# Side-chain swaps in a minibinder against a nuclear transport factor 2 family protein

The starting design was a 90-residue helical minibinder that rested helices 3 and 4 against a nuclear transport factor 2 family protein from Acidobacteriota.

Target sequence: MPESRHHSEISPMKCLAPALAVSLLLLSNLSTYAQNQSSSDDSSAVRATVTNYIEAYYTGDAARMERTLHPHYLKQMIHADIPVRERTGAQMVQDVRANNAATLSEAQRSEQVIVLDISGSIASAKLVTPGWVDYMTLFKVDGHWKILSVVQRIDN

Starting binder: GLEELARETRRLLRRARRKLREAERLRREGNPPAARRVLSAEEARAIIEFLVAVSRILQEAKEPAYEKLLDDIFDVAVKLKRQLSKIEAE

The two are predicted to dock like this:
Amino acid sequence: MPESRHHSEISPMKCLAPALAVSLLLLSNLSTYAQNQSSSDDSSAVRATVTNYIEAYYTGDAARMERTLHPHYLKQMIHADIPVRERTGAQMVQDVRANNAATLSEAQRSEQVIVLDISGSIASAKLVTPGWVDYMTLFKVDGHWKILSVVQRIDN
Amino acid sequence: GLEELARETRRLLRRARRKLREAERLRREGNPPAARRVLSAEEARAIIEFLVAVSRILQEAKEPAYEKLLDDIFDVAVKLKRQLSKIEAE
Repeated sequence: MPESRHHSEISPMKCLAPALAVSLLLLSNLSTYAQNQSSSDDSSAVRATVTNYIEAYYTGDAARMERTLHPHYLKQMIHADIPVRERTGAQMVQDVRANNAATLSEAQRSEQVIVLDISGSIASAKLVTPGWVDYMTLFKVDGHWKILSVVQRIDN
Repeated sequence: GLEELARETRRLLRRARRKLREAERLRREGNPPAARRVLSAEEARAIIEFLVAVSRILQEAKEPAYEKLLDDIFDVAVKLKRQLSKIEAE
């Protein structure tokens, strides 16, 4: 009696190969989906932090400003040939509390937020206003994006 | 000495801020010629040059007591440069 090729041809090993291929495809799709969600969530969160920062500045909301800042925040202010000055996070919060933006018109209180790059727990963003441009770096701490540094070019 | 320079600079900053506020008010009222009489381009340039020079001197001193003055110099110098840009556009 010839051995049945039905057994060899339909063996559990042959059925397992298609199931394994489907499982590998599903795992690959889940990994890609998770990565895209994480990247999209981080991009939105970075944008939200920068938006809170500039809106806090425009509205004089010191508590909102403080929540966006890393404890080691430092801003360097640049204008042409004037020697560079620095602001700490505490000084920035004090400036916001003093409502220094109160003299700006509605047209001068616009902003454009551009997330430039995200690399794991660090990011860079650009904030453009009518009167200045901020190049920002951010650091994710305990699930929250905080602004760590700002290089600010003040325009005429 | 540096304390005398700092005192003179603080007096100049107060005067410059008064002129900046008045010039801005006059421009809001539609009177650029009067604003330029309050603070001319020549005067703004002279004040800026002085403030930049003082800033460099005081930064080299590395004295914590001058940090607020250095911030005030920066703020007023920026405002004066913006005033020059307005005048040049008029």

Helix 4 lay across the target's strand residues M77, R85, R87 and I154, its H79–V84 loop and its C-terminal end. Helix 3 met that same loop at P83 and V84. All structures and binding outcomes here were computed, and none was measured. Every swap was made in the binder and compared with the parent, meaning the best design up to that point.

## Trial 1: A61E

A61E left predicted binding about the same. This helix 3 position had no consistent contact with the target as alanine or as glutamate, so the new charge had no evident partner. The starting design remained the parent.

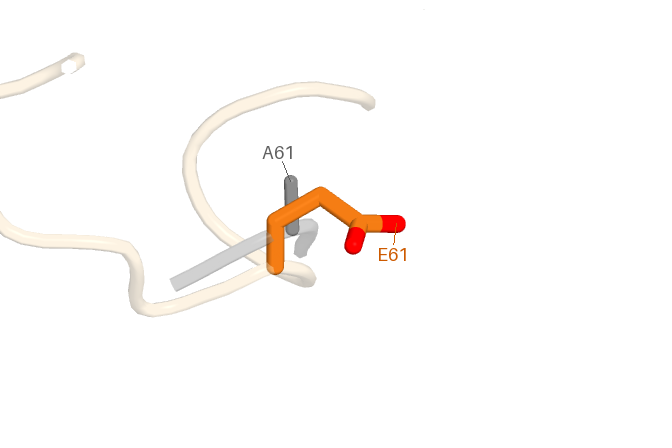
A61E, with the old side chain in gray and the new in orange; target residues would be blue, but none is near enough to draw. Only one of the repeated predictions is pictured each time, with dashes for its possible hydrogen bonds; the text counts only contacts that most of the models share.

## Trial 2: D71W

D71W was predicted to impair binding. On helix 4, D71 had formed salt bridges with the target's R85 and R87. Tryptophan lay against the target's M77 and R87 instead, and the binder's E67 lost its backbone hydrogen bond to R85. The added ring surface apparently could not replace a negative charge beside these arginines, and the swap was dropped.

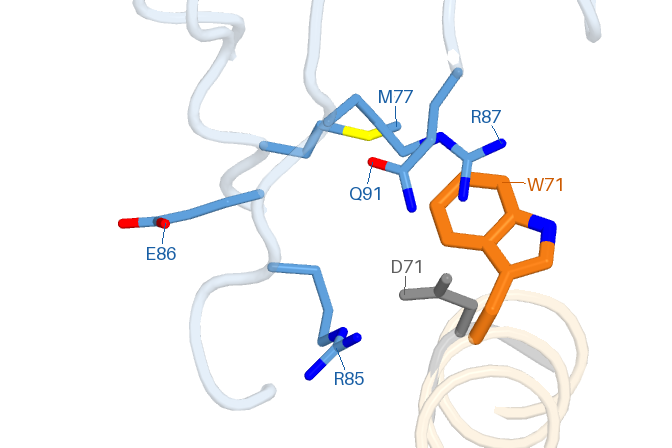
D71W beside target residues M77, R85, E86, R87 and Q91.

## Trial 3: F74L

With F74L, predicted binding was weaker. Leucine on helix 4 reached the same target residues as phenylalanine: M77, H79, I82, R85 and I154. Elsewhere, the binder's R56 and Q59 gained contact with the target's P83, as did its V78 with I154. However, binder K81 lost its salt bridge to target D81 and its contact with I82. The smaller side chain may have filled this largely hydrophobic patch less well and let its neighbours resettle. F74 stayed.

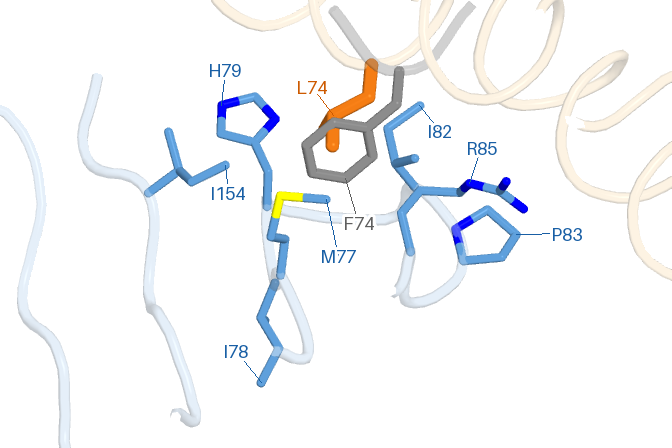
F74L among target residues M77, I78, H79, I82, P83, R85 and I154.

## Trial 4: V52D+L70A

V52D+L70A brought a large predicted loss. In the parent, V52 on helix 3 had grazed the target's D81 and I82, while L70 on helix 4 leaned on the target's R85. The model could not place the variant reliably, so there were no new contacts to read. An aspartate near target D81 could be repelled, and alanine would offer R85 less support, but the two effects could not be separated. Neither swap was kept.

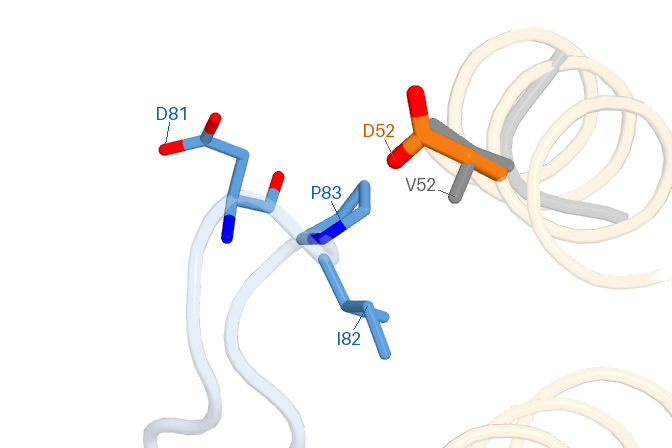
V52D near target residues D81, I82 and P83.

## Trial 5: E67T+D71G

E67T+D71G made the design much less likely to bind, by the model. Both helix 4 acids had paired with the target's R85, with D71 also reaching R87 and E67 adding a backbone hydrogen bond to R85. Threonine only brushed the target's R87 and Q91, and glycine hardly met R85.

The binder's D75 picked up a salt bridge to R85 and its V52 settled against target P83. Meanwhile, binder L70 came off R85 and binder R82 lost its hydrogen bond to target G131. Stripping away both charges was the likely problem, though glycine can also destabilize a helix. The pair was discarded.

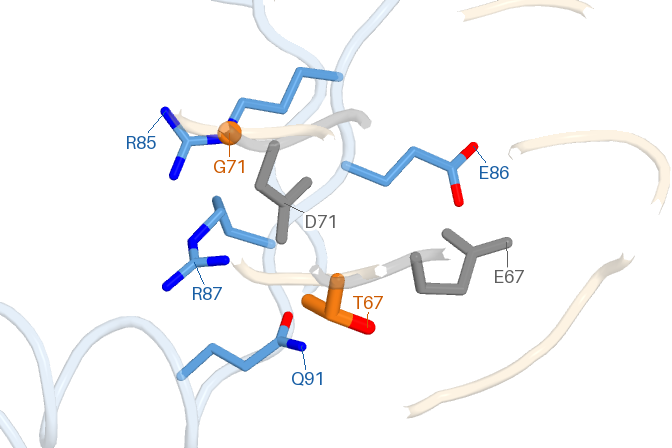
E67T+D71G opposite target residues R85, E86, R87 and Q91.

## Trial 6: E60K

Predicted binding hardly moved with E60K. Neither side chain at this helix 3 position engaged the target in a lasting way, which probably explains why a full charge reversal mattered so little. The parent was unchanged.

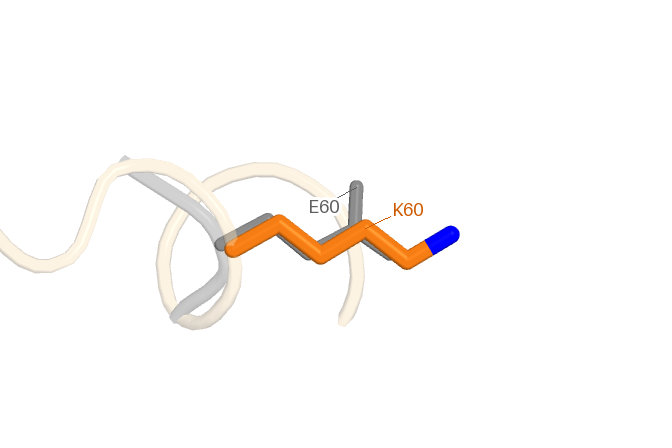
E60K, with no target residue close enough to show.

## Trial 7: V52I+S55A

V52I+S55A was predicted to improve binding. Both positions sit on helix 3, facing the target's loop. Isoleucine rested against the target's D81 and I82, which valine had only grazed, and alanine kept serine's contact with the target's P83. The binder's R82 gave up its hydrogen bond to the backbone of target G131.

Isoleucine offers more reach, while alanine favors a helix and presents a nonpolar face to the proline ring. Either could have helped, and this trial alone could not apportion the credit. The double swap became the parent.

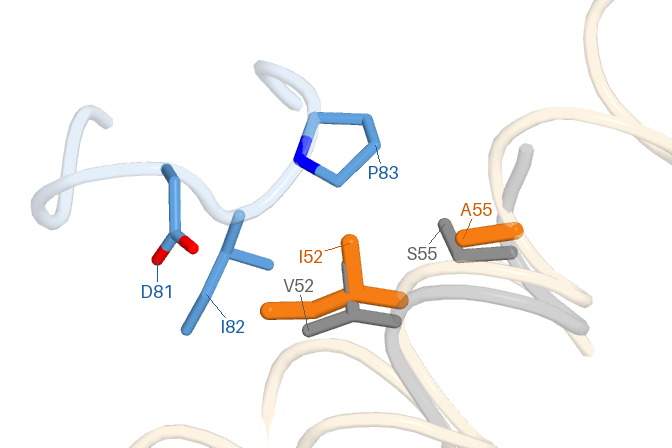
V52I+S55A against target residues D81, I82 and P83.

## Trial 8: K68R

K68R gave no clear predicted change. Although position 68 lies on helix 4 right after E67, neither lysine nor arginine held a contact with the target, and the charge stayed the same. The swap was not carried forward.

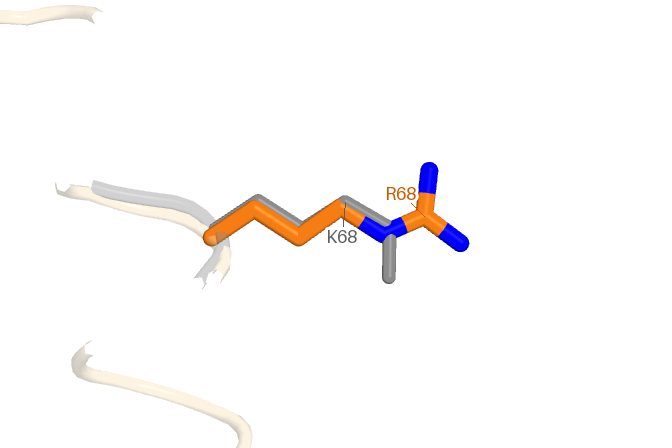
K68R, with no target residue within drawing range.

## Trial 9: A77V+R82K

The model rated A77V+R82K less likely to bind. On helix 4, valine touched the target's I82 just as alanine had. R82 had hydrogen-bonded to the backbone of the target's D155 and lain along N156, whereas lysine only skimmed them. The binder also lost hydrogen bonds from Q59 to target V84 and from S85 to target N156, along with K81's contact with target I82.

Lysine lacks the reach and broad hydrogen-bonding head of arginine, and a branched valine may have crowded the loop. Either or both could have been responsible, and both were dropped.

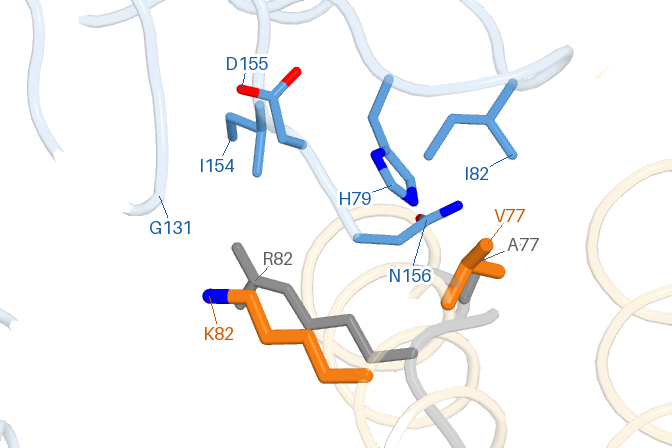
A77V+R82K with target residues H79, I82, G131, I154, D155 and N156.

## Trial 10: K81Y

K81Y produced a predicted gain. The helix 4 lysine had lain against the target's H79 and I82 and formed a salt bridge with the target's D81. Tyrosine kept the H79 and I82 contacts, added the target's A80, and hydrogen-bonded to D81. Its ring probably covered the loop better while still providing a polar partner for the aspartate. K81Y joined V52I+S55A in the new parent.

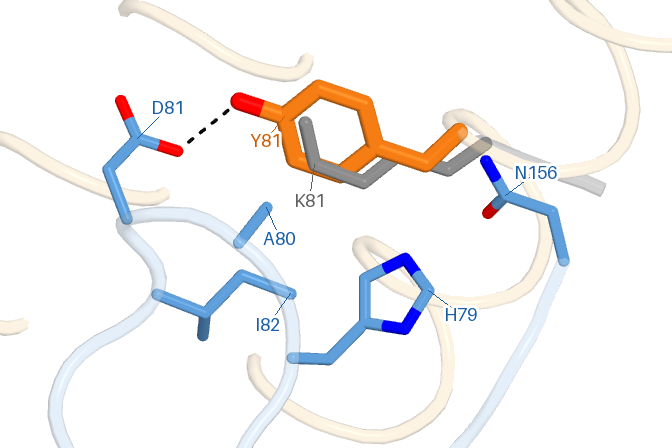
K81Y beside target residues H79, A80, D81, I82 and N156.

## Trial 11: A61E

On the updated parent, A61E again made no real difference to predicted binding. As before, neither alanine nor glutamate at this helix 3 position kept in touch with the target. A61 was retained.

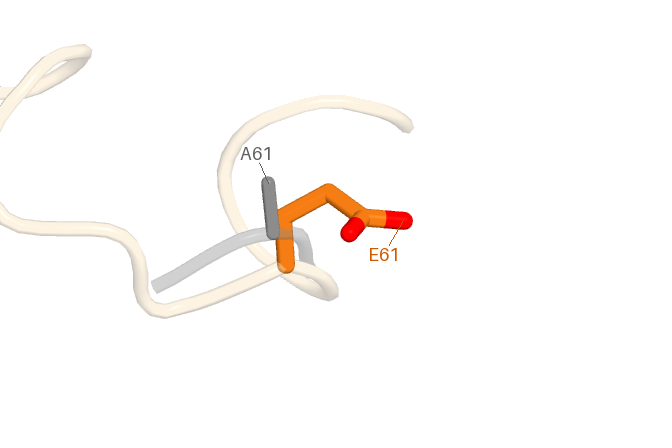
A61E, with no target residue near enough to appear.

## Trial 12: E67P+R82D

Predicted binding was far weaker with E67P+R82D. These helix 4 swaps removed the glutamate that held the target's R85 and the arginine that held its D155 and N156, and no trustworthy bound arrangement emerged. Proline can disrupt a helix, and aspartate would bring a short, negative side chain toward the acidic D155. Both were plausible causes, and neither swap was adopted.

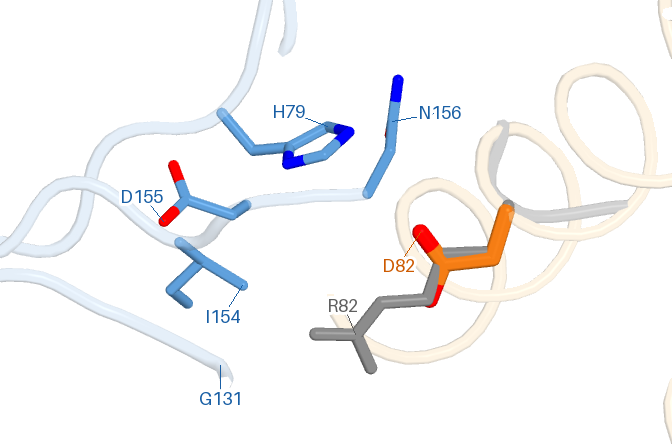
R82D, with the variant laid onto the earlier design's pose, near target residues H79, G131, I154, D155 and N156.

## Trial 13: I52V

Reverting with I52V was about neutral for predicted binding. Isoleucine had been touching the target's D81, I82 and P83, and valine still met D81 and I82. This hinted that S55A had supplied more of the gain in trial 7, although Y81 was now present and could have masked a contribution from isoleucine. The parent kept I52.

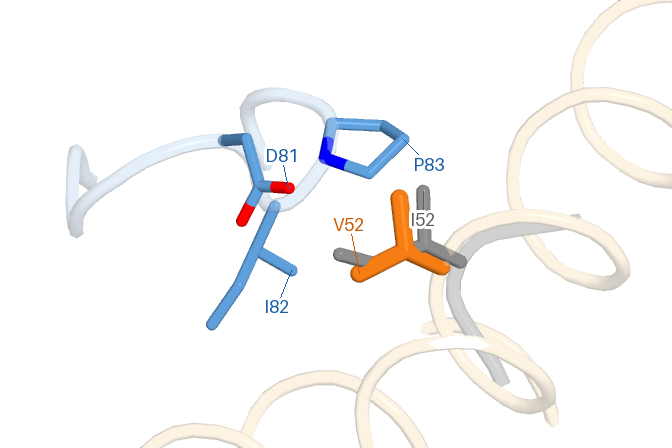
I52V next to target residues D81, I82 and P83.

## Trial 14: Q59M

Q59M was predicted to impair binding severely. On helix 3, glutamine had hydrogen-bonded to the backbone of the target's V84. Methionine is similar in length but lacks the amide, and it found no lasting contact. The binder shifted on the target, and its I52 lost touch with target I82. That hydrogen bond seems to have helped hold the binder in register, and Q59 stayed.

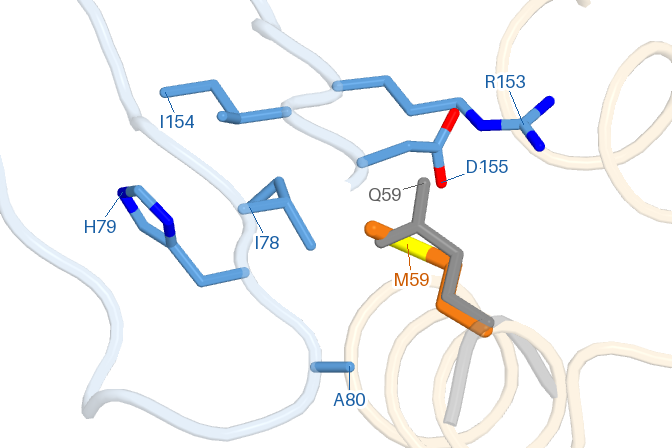
Q59M, with the old binder laid onto the new pose, shown with target residues I78, H79, A80, R153, I154 and D155.

## Trial 15: R56L+R82N

A large predicted loss followed R56L+R82N. R56 on helix 3 had only lightly touched the target's D81 and P83, whereas R82 on helix 4 had engaged D155 and N156. The variant could not be positioned with any certainty. Asparagine may have been too short to stand in for R82, but losing R56's charge near target D81 could also have mattered. The pair was set aside.

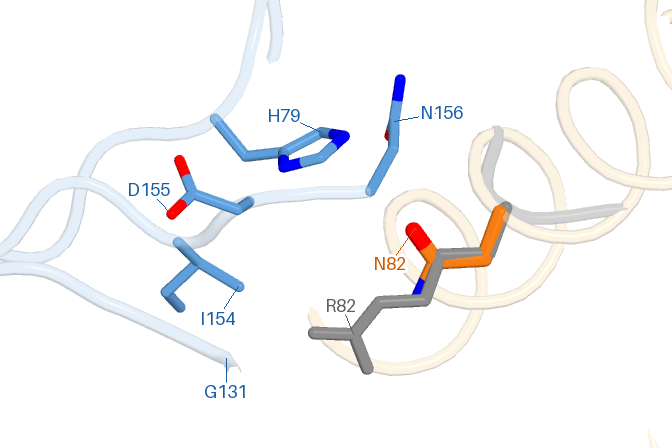
R82N, with the variant laid onto the earlier design's pose, near target residues H79, G131, I154, D155 and N156.

## The best design

The best design was the parent from trial 10, carrying V52I+S55A+K81Y. Its predicted binding was much stronger than that of the start, and its interface was modelled with confidence.

Final binder: GLEELARETRRLLRRARRKLREAERLRREGNPPAARRVLSAEEARAIIEFLIAVARILQEAKEPAYEKLLDDIFDVAVKLYRQLSKIEAE

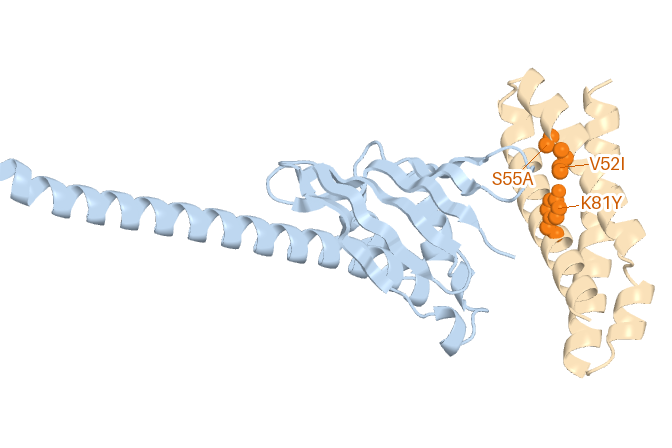
The whole final complex, with the target in pale blue, the binder in pale orange and the side chains that differ from the start as orange spheres.

## What this target wants

The predictions favored a close, mostly nonpolar fit around the target's H79–V84 loop. On the binder, that meant phenylalanine over leucine at 74, tyrosine over lysine at 81, isoleucine or valine at 52, and probably alanine at 55. Binder L70, A77 and V78 completed the packing, though none was tested alone.

Specific polar partners surrounded this patch. The model favored binder Q59 for the backbone of target V84, and the acids D71 and probably E67 for the target's R85 and R87 patch. Binder R82 also looked worth keeping for the target's D155 and N156: every variant that replaced it had weaker predicted binding, although each carried a second swap.

The predictions argued against trading these polar anchors for hydrophobic bulk at 59 or 71. More tentatively, they disfavored an acid at 52 or 82 and proline or glycine within helix 4. The swaps at binder positions 60, 61 and 68, which made no lasting contact with the target, had little predicted effect.